Client: The target is a bacterial alpha-galactosidase, possibly just one domain of it: MPIKVAVIGAGSIGFTRRLMRDILTVSELADTIFAFTDISQQNLDMVTQLCRRDIEHNQLPATIEATLDRTRALADADYILCTIRQGGWMPFRWISTYL

The starting antibody Fv is: VH: EVQLVESGGGLVQPGGSLRLSCAASGFTFSFKSMNWVRQAPGKGLEWVGEIRDKSYSYTTHYAESVKGRFTISRDDSKNSLYLQMNSLKTEDTAVYYCARGEGGIYIGDKNYTTLDPWGQGTTVTVSS VL: DIVMTQTPLSLSVTPGQPASISCKSSQSLVYGKGYKLLNWVLQKPGQSPQRLIYEASYRASGVPDRFSGSGSGTDFTLKISRVEAEDVGVYYCMQSLNGYTFGQGTKLEIK

Predicted starting complex, target first:
Amino acid sequence: MPIKVAVIGAGSIGFTRRLMRDILTVSELADTIFAFTDISQQNLDMVTQLCRRDIEHNQLPATIEATLDRTRALADADYILCTIRQGGWMPFRWISTYL
Amino acid sequence: EVQLVESGGGLVQPGGSLRLSCAASGFTFSFKSMNWVRQAPGKGLEWVGEIRDKSYSYTTHYAESVKGRFTISRDDSKNSLYLQMNSLKTEDTAVYYCARGEGGIYIGDKNYTTLDPWGQGTTVTVSS
Amino acid sequence: DIVMTQTPLSLSVTPGQPASISCKSSQSLVYGKGYKLLNWVLQKPGQSPQRLIYEASYRASGVPDRFSGSGSGTDFTLKISRVEAEDVGVYYCMQSLNGYTFGQGTKLEIK
């Protein structure tokens, strides 16, 4: 079964796109499910279009789930990444995964 | 703040033509597939067709009942969706809604969306 | 074309009681890695349609938790745990696997 990576604040396009590309360089993760969520519809739409284009151009079997619904994005997620608003990027694993 | 407003409905005789418009605001129109759905008086909902966004080359798909007679187009610079209806029949009498393809599951070059939101509708009456 | 069949077509419910609507498709609506491409739409009297449930079981924003969707394959159900007066209208299931196709609608009325 593919892993699912939820990205909260996915409208941080540079971070989200780089994260996706880094994961997809690993052949065993080529079918990863990326669940993008953000409070900004415009930013979510933009990151989704760019990431979808990257996947399609490289003919990868990855999936993007794009939603404003945080609950839907987090459903069955193996990893949860959240962006920091103050210009920094701090990925973190879900606490239950580490404890 | 997302709004879809249909216009251009009216009375037309069988065999006539009519052009509907849908003005969009509050979202990035050029990133979304757009749809027409109709509802005959006292009847249920019937999908008419879709037009995809630029990244899918504006590909269109139509319900069999309107194929060859209706043409969907869009102008992303005007945030506008259009429905050109030719060779109208009495069974085309309906309220016509535009609806945005929203959300999405993207797998390869395929995209699966739902319809949200819907406009308020414009009424087309085809009668002699 | 994918045919969508709803039962019942009409439903009269005493306030506070549950309601259940069945939707059957002519082919499976499960796609990819288990995505259920079935939606529920509500049209209240005198209003345009509005999204209620997507992906069989996820509530649209603002939809009360008394609404729940379930099912897989060809068989789907919408449940209202406790019907309220504001729930009157026509409920449509809609497949989103290949274009969009609607069920006939189920008219919900208060007894």

Where do they meet?

Consultant: Numbering sequentially along each chain, CDR-H3 pairs its backbone with the target strand at Ile64 and Ala66. CDR-H1 and CDR-H2 face the target helix bearing Asp45, Gln49 and Arg52, while VL reaches target Pro2, Ile33, Glu65, Asp69 and Arg72. All structures here are computed, and each mutation's effect is inferred from them, not measured.

Client: What happens with VH E102K and VL Y58R?

Consultant: The pair is strongly disfavored by the calculation. Originally, VH Glu102 hydrogen-bonds to target Gln41 and VL Tyr58 rests against target Arg72. This candidate has no reliable modelled complex. Repulsion from Arg72 is plausible, but either mutation could be responsible.

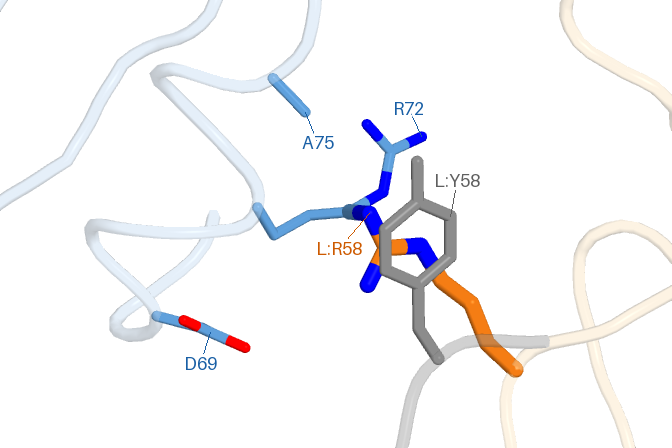
VL Y58R near target Asp69, Arg72 and Ala75, with the old side chain gray, the new one orange and target residues blue. In every panel, a dashed line is a polar contact in that particular model; the description keeps to bonds found in a majority of the models.

Client: And VL K33Y alone?

Consultant: A large predicted loss. VL Lys33, in CDR-L1, lies against target Pro2 and Ile33. With tyrosine there, the antibody cannot be placed confidently, so the contacts leave the cause open.

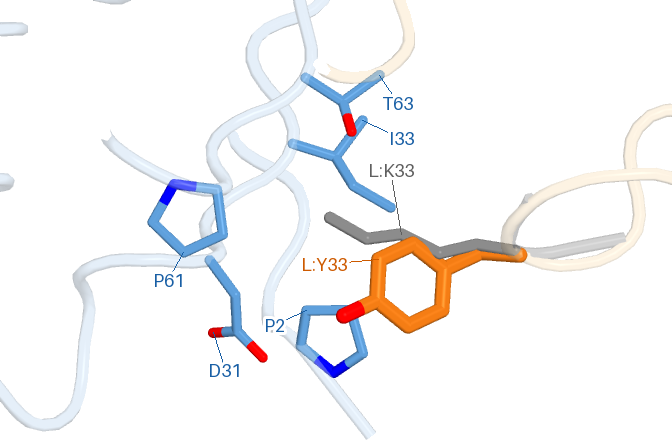
VL K33Y overlaid on the earlier pose, near target Pro2 and Ile33.

Client: What about VH G103L with VH G108S?

Consultant: They are predicted to weaken binding greatly. Both glycines are in CDR-H3: Gly103 grazes target Ala66, and Gly108 grazes target Glu56 and Ala62. No dependable arrangement emerges afterward. Replacing glycines may restrict the shapes this loop can take.

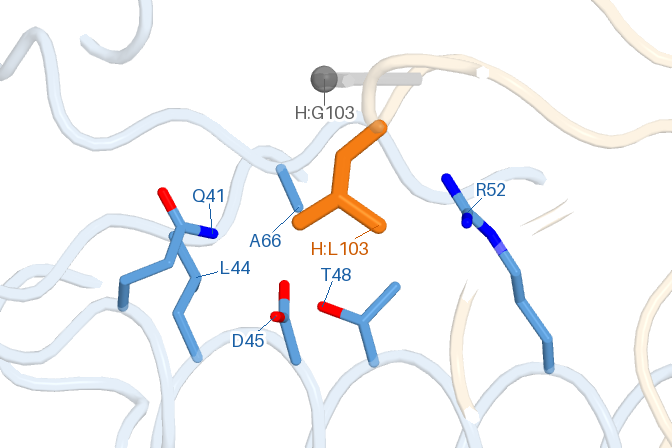
VH G103L among target Asp45, Thr48, Arg52 and Ala66.

Client: How does VH Y106L fare?

Consultant: It is predicted to be very harmful. VH Tyr106 nestles against target Thr48, Arg52 and Ile64, and shares a backbone hydrogen bond with Ile64. The leucine version has no trustworthy pose, perhaps because it cannot span helix and strand as the broad ring does.

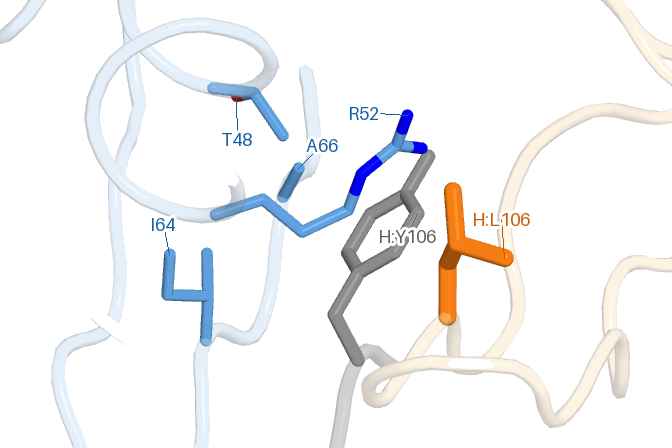
VH Y106L superimposed on the earlier pose, with target Thr48, Arg52 and Ile64.

Client: VH I105R together with VL Y54W?

Consultant: The calculation heavily disfavors that candidate and leaves its placement uncertain. In the current lead, VH Ile105 skims target Thr63 and Ile64, and the VL framework residue Tyr54 hydrogen-bonds to target Asp69. Losing the tyrosine hydroxyl could matter, as could adding a long, charged side chain beside the strand.

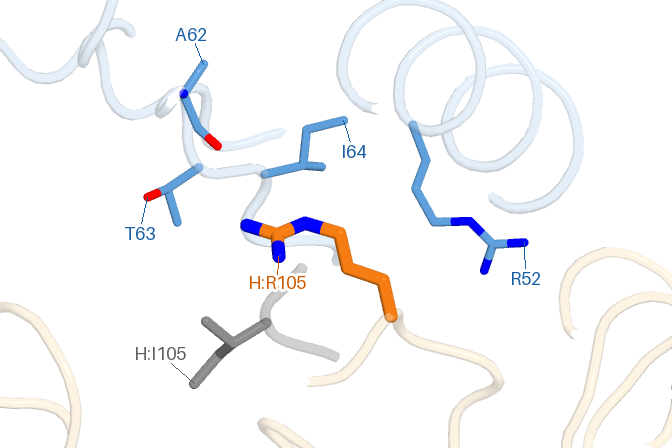
VH I105R overlaid on the earlier pose, near target Arg52, Thr63 and Ile64.

Client: What of VH K32Y plus VH D109G?

Consultant: A predicted loss. VH Lys32 trades its salt bridge with target Asp45 for tyrosine hydrogen bonds to target Gln41 and Asp45. Glycine at VH 109 removes an acid near target Glu56 but makes no lasting contact. VH Ser55 and Tyr56 also let go of target Arg52, and VH Tyr106 of target Thr48, which may outweigh a new contact between VL Tyr58 and target Ala75.

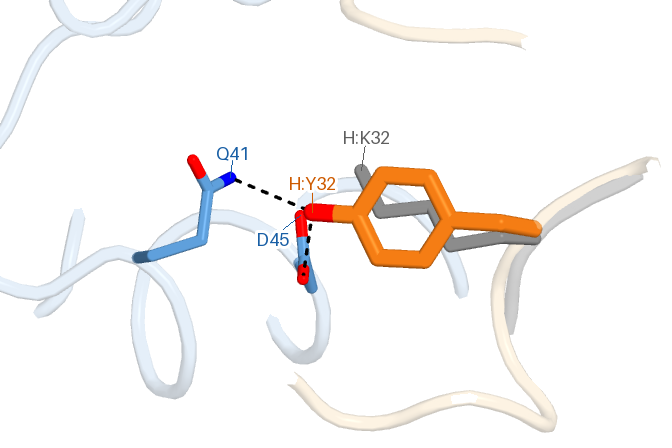
VH K32Y beside target Gln41 and Asp45.

Client: What does VH D53N do?

Consultant: It is predicted to be highly deleterious. VH Asp53, in CDR-H2, forms a salt bridge with target Arg52. Asparagine is similar in size but neutral, and yields no convincing complex, suggesting that the charge matters.

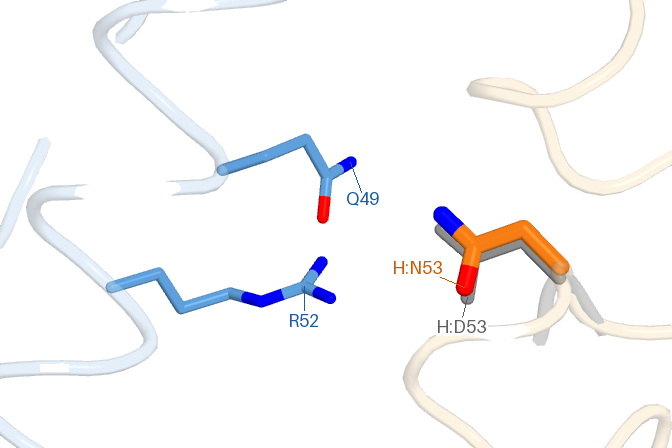
VH D53N placed on the earlier pose, with target Gln49 and Arg52.

Client: And VH N111W combined with VL K33Y?

Consultant: A predicted gain, and both mutations enter the current lead. VH Asn111 has no stable contact, whereas tryptophan lies across target Thr48, Arg52, Ile64 and Ala66, taking over the Thr48 and Ile64 packing from VH Tyr106. VL Tyr33 keeps target Pro2 and Ile33 and adds Met1. Since K33Y alone is disfavored, the tryptophan appears to make the difference, probably by covering the surface between helix and strand.

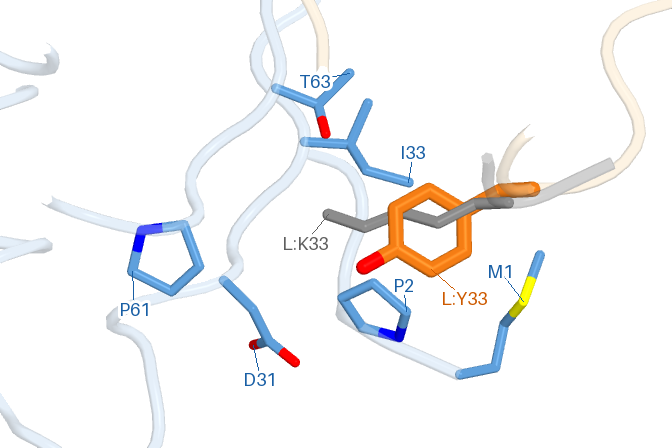
VL K33Y beside target Met1, Pro2 and Ile33.

Client: On that background, what about VH G103L alone?

Consultant: It is predicted to weaken binding sharply. VH Gly103 only brushes target Ala66, and the leucine candidate has no reliable pose. In this setting, the loop may not accommodate the extra bulk.

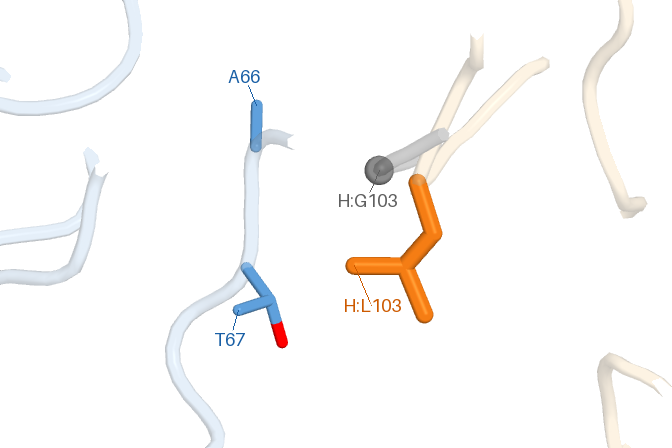
VH G103L overlaid on the earlier pose, near target Ala66 and Thr67.

Client: VH Y56D with VL Y33L?

Consultant: A large predicted loss. VH Tyr56 leans on target Arg52, and VL Tyr33 covers target Met1, Pro2 and Ile33. Removing both rings may cost too much packing, although the new complex is too uncertain to show it.

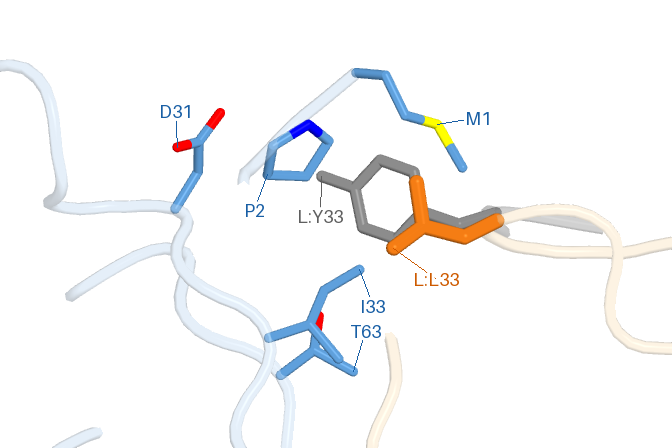
VL Y33L superimposed on the earlier pose, with target Met1, Pro2 and Ile33.

Client: How about VH D109N?

Consultant: It is predicted to be beneficial and joins the current lead. VH Asp109 holds a negative charge close to target Glu56, while asparagine just grazes that residue. Relief of charge repulsion is the likely reason.

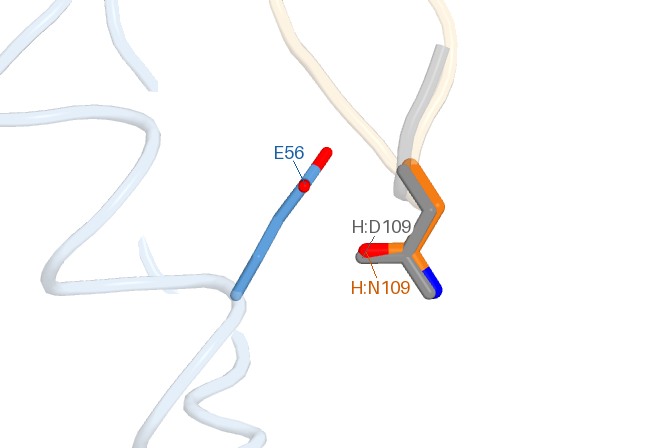
VH D109N next to target Glu56.

Client: What comes of VH Y106F and VH N109E?

Consultant: Together they are predicted to be very harmful. VH Phe106 keeps the backbone bond to target Ile64 and sits against target Arg52, Ile55, Glu56 and Ile64, but lacks the tyrosine's hydrogen bond to Glu56. VH Glu109 hardly touches Glu56, yet returns a negative charge to its neighborhood. Either change could contribute.

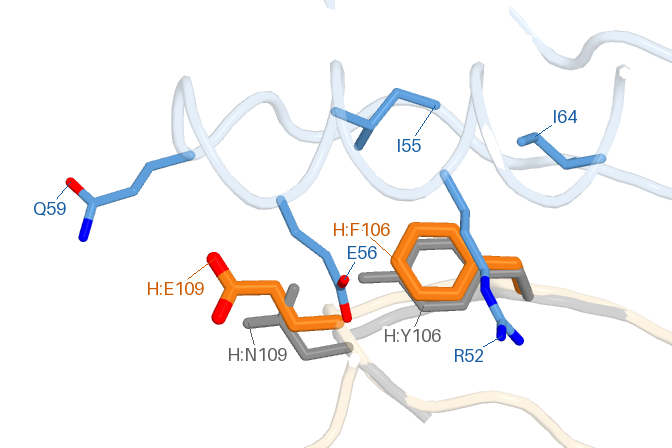
VH Y106F and VH N109E with target Arg52, Ile55, Glu56 and Ile64.

Client: And VH R52K with VH G103L?

Consultant: This candidate is favored by the calculation and becomes the current lead. Where glycine merely brushes target Ala66, VH Leu103 now fits against target Asp45, Thr48 and Ala66. Neither arginine nor lysine at VH 52 makes steady target contact. Leucine is disfavored in the earlier candidates, so R52K, the inherited D109N or both may help it fit; the contacts do not show how.

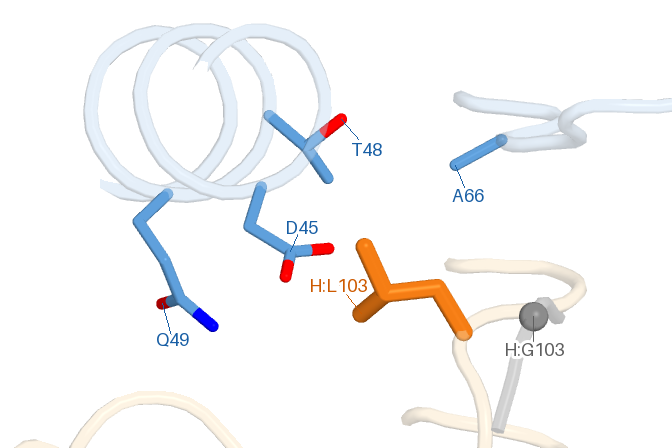
VH G103L beside target Asp45, Thr48, Gln49 and Ala66.

Client: What about VH F27Y plus VL Y35R?

Consultant: They are predicted to weaken binding substantially. VH 27 stays off the target either way. VL Tyr35 lies on target Thr63 and Glu65 and hydrogen-bonds to the latter. Arginine makes a salt bridge with Glu65, but approaches target Lys4 and Arg72, which probably repel it. VH Tyr56 and Tyr106 also lose their hydrogen bonds to target Glu56.

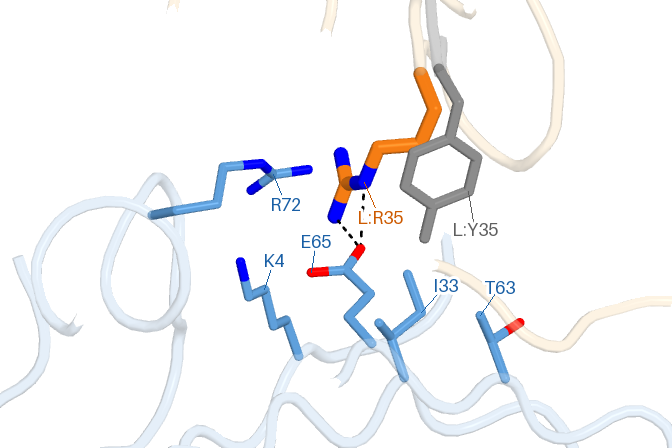
VL Y35R among target Lys4, Thr63, Glu65 and Arg72.

Client: VL E55R together with VL Y58K?

Consultant: That is strongly disfavored by the calculation. Both CDR-L2 residues rest against target Arg72, with VL Glu55 also forming a salt bridge to it. No credible pose remains, plausibly because the new positive charges would face that arginine.

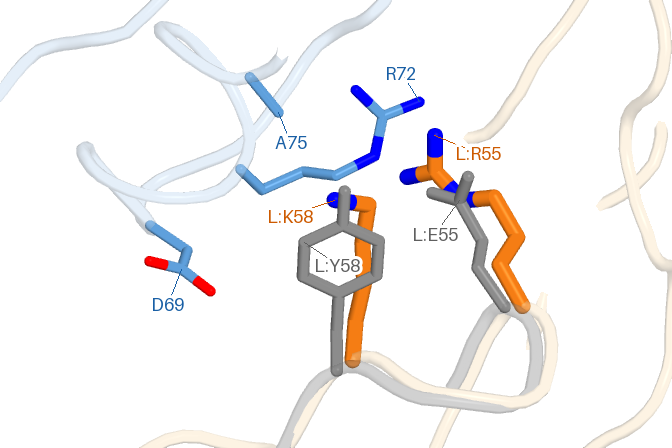
VL E55R and VL Y58K overlaid on the earlier pose, near target Asp69, Arg72 and Ala75.

Client: How does VH I105Y come out?

Consultant: As a large predicted loss. VH Ile105 lightly touches target Thr63, Ile64 and Arg72, whereas tyrosine settles on target Glu65. VH Tyr56 loses its hydrogen bond to target Glu56, though VH Glu102 also escapes the like charge of target Asp45. These mixed changes do not explain so large an effect.

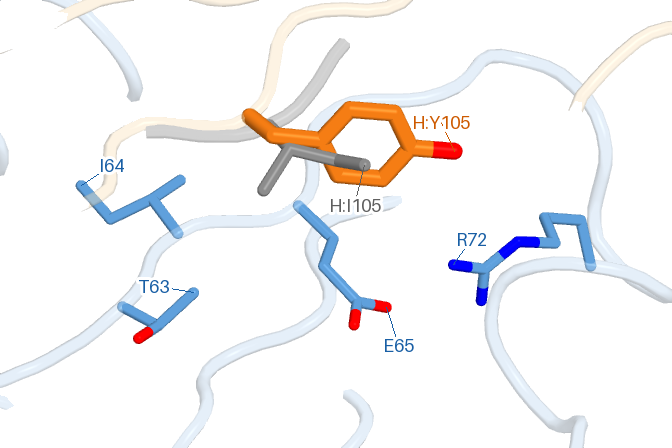
VH I105Y with target Thr63, Ile64, Glu65 and Arg72.

Client: And VH K32Y with VH K110R?

Consultant: The pair is predicted to be highly deleterious, with no dependable pose. VH Lys110 has no persistent target contact, so suspicion falls on losing the salt bridge from VH Lys32 to target Asp45. No candidate isolates that mutation, however.

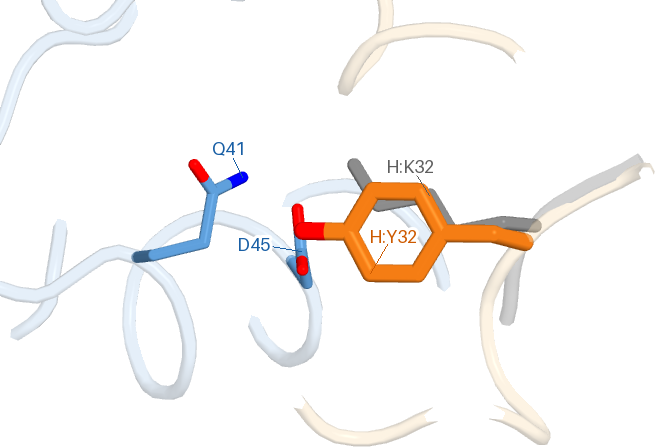
VH K32Y placed on the earlier pose, beside target Gln41 and Asp45.

Client: What about VH G104H and VL Y33F?

Consultant: They are predicted to be harmful. VH His104 keeps the glycine's backbone bond to target Ala66, and VL Phe33 still covers target Met1, Pro2 and Ile33. VH Leu103 and Trp111 even gain contacts with target Gln49, so the interface offers no clear explanation.

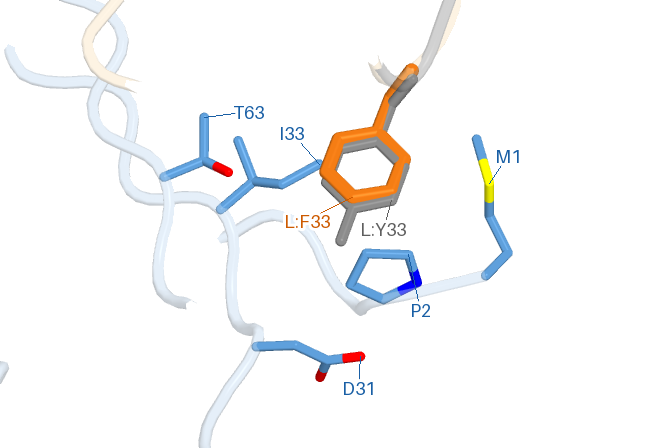
VL Y33F beside target Met1, Pro2 and Ile33.

Client: Which design ranks highest overall?

Consultant: The one carrying VH R52K, G103L, D109N and N111W with VL K33Y. It has a confidently modelled interface and is a large predicted gain over the start: VH: EVQLVESGGGLVQPGGSLRLSCAASGFTFSFKSMNWVRQAPGKGLEWVGEIKDKSYSYTTHYAESVKGRFTISRDDSKNSLYLQMNSLKTEDTAVYYCARGELGIYIGNKWYTTLDPWGQGTTVTVSS VL: DIVMTQTPLSLSVTPGQPASISCKSSQSLVYGYGYKLLNWVLQKPGQSPQRLIYEASYRASGVPDRFSGSGSGTDFTLKISRVEAEDVGVYYCMQSLNGYTFGQGTKLEIK

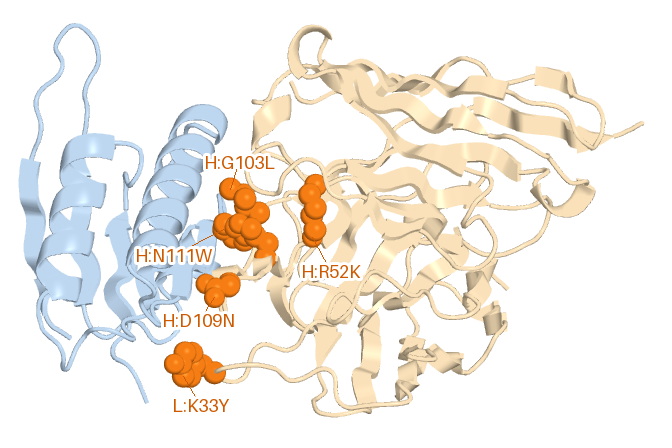
The whole final complex, with the target pale blue, the binder pale orange and side chains that differ from the start as orange spheres.

Client: So what does this target want from a binder?

Consultant: The predictions favor a CDR-H3 that pairs with the target strand, through the backbones of VH Gly104 and Tyr106, while covering the neighboring helix with large side chains. That means tyrosine at VH 106 against target Arg52 and Glu56, tryptophan at VH 111 against target Thr48 and Arg52, and leucine at VH 103, though the leucine is favored only alongside VH Lys52 and Asn109.

Around that core, they favor matched charges: VH Lys32 opposite target Asp45, VL Glu55 opposite target Arg72, and neutral asparagine at VH 109 near target Glu56. VH Asp53 is worth keeping, although its starting salt bridge is not seen in the final model. Aromatic residues complete the surface, with VH Phe31 and Tyr56 on the helix and VL Tyr35, Tyr54 and Tyr58 at target Glu65, Asp69 and Arg72. VL Tyr33 covers the target's N-terminus, but is favored only in company with VH Trp111.

The calculations argue against leucine at VH 106, tyrosine at VH 105 and, on evidence from paired mutations, positive charges near target Arg72. They also counsel against judging by added contacts alone, since a mutation's predicted value can depend on what accompanies it.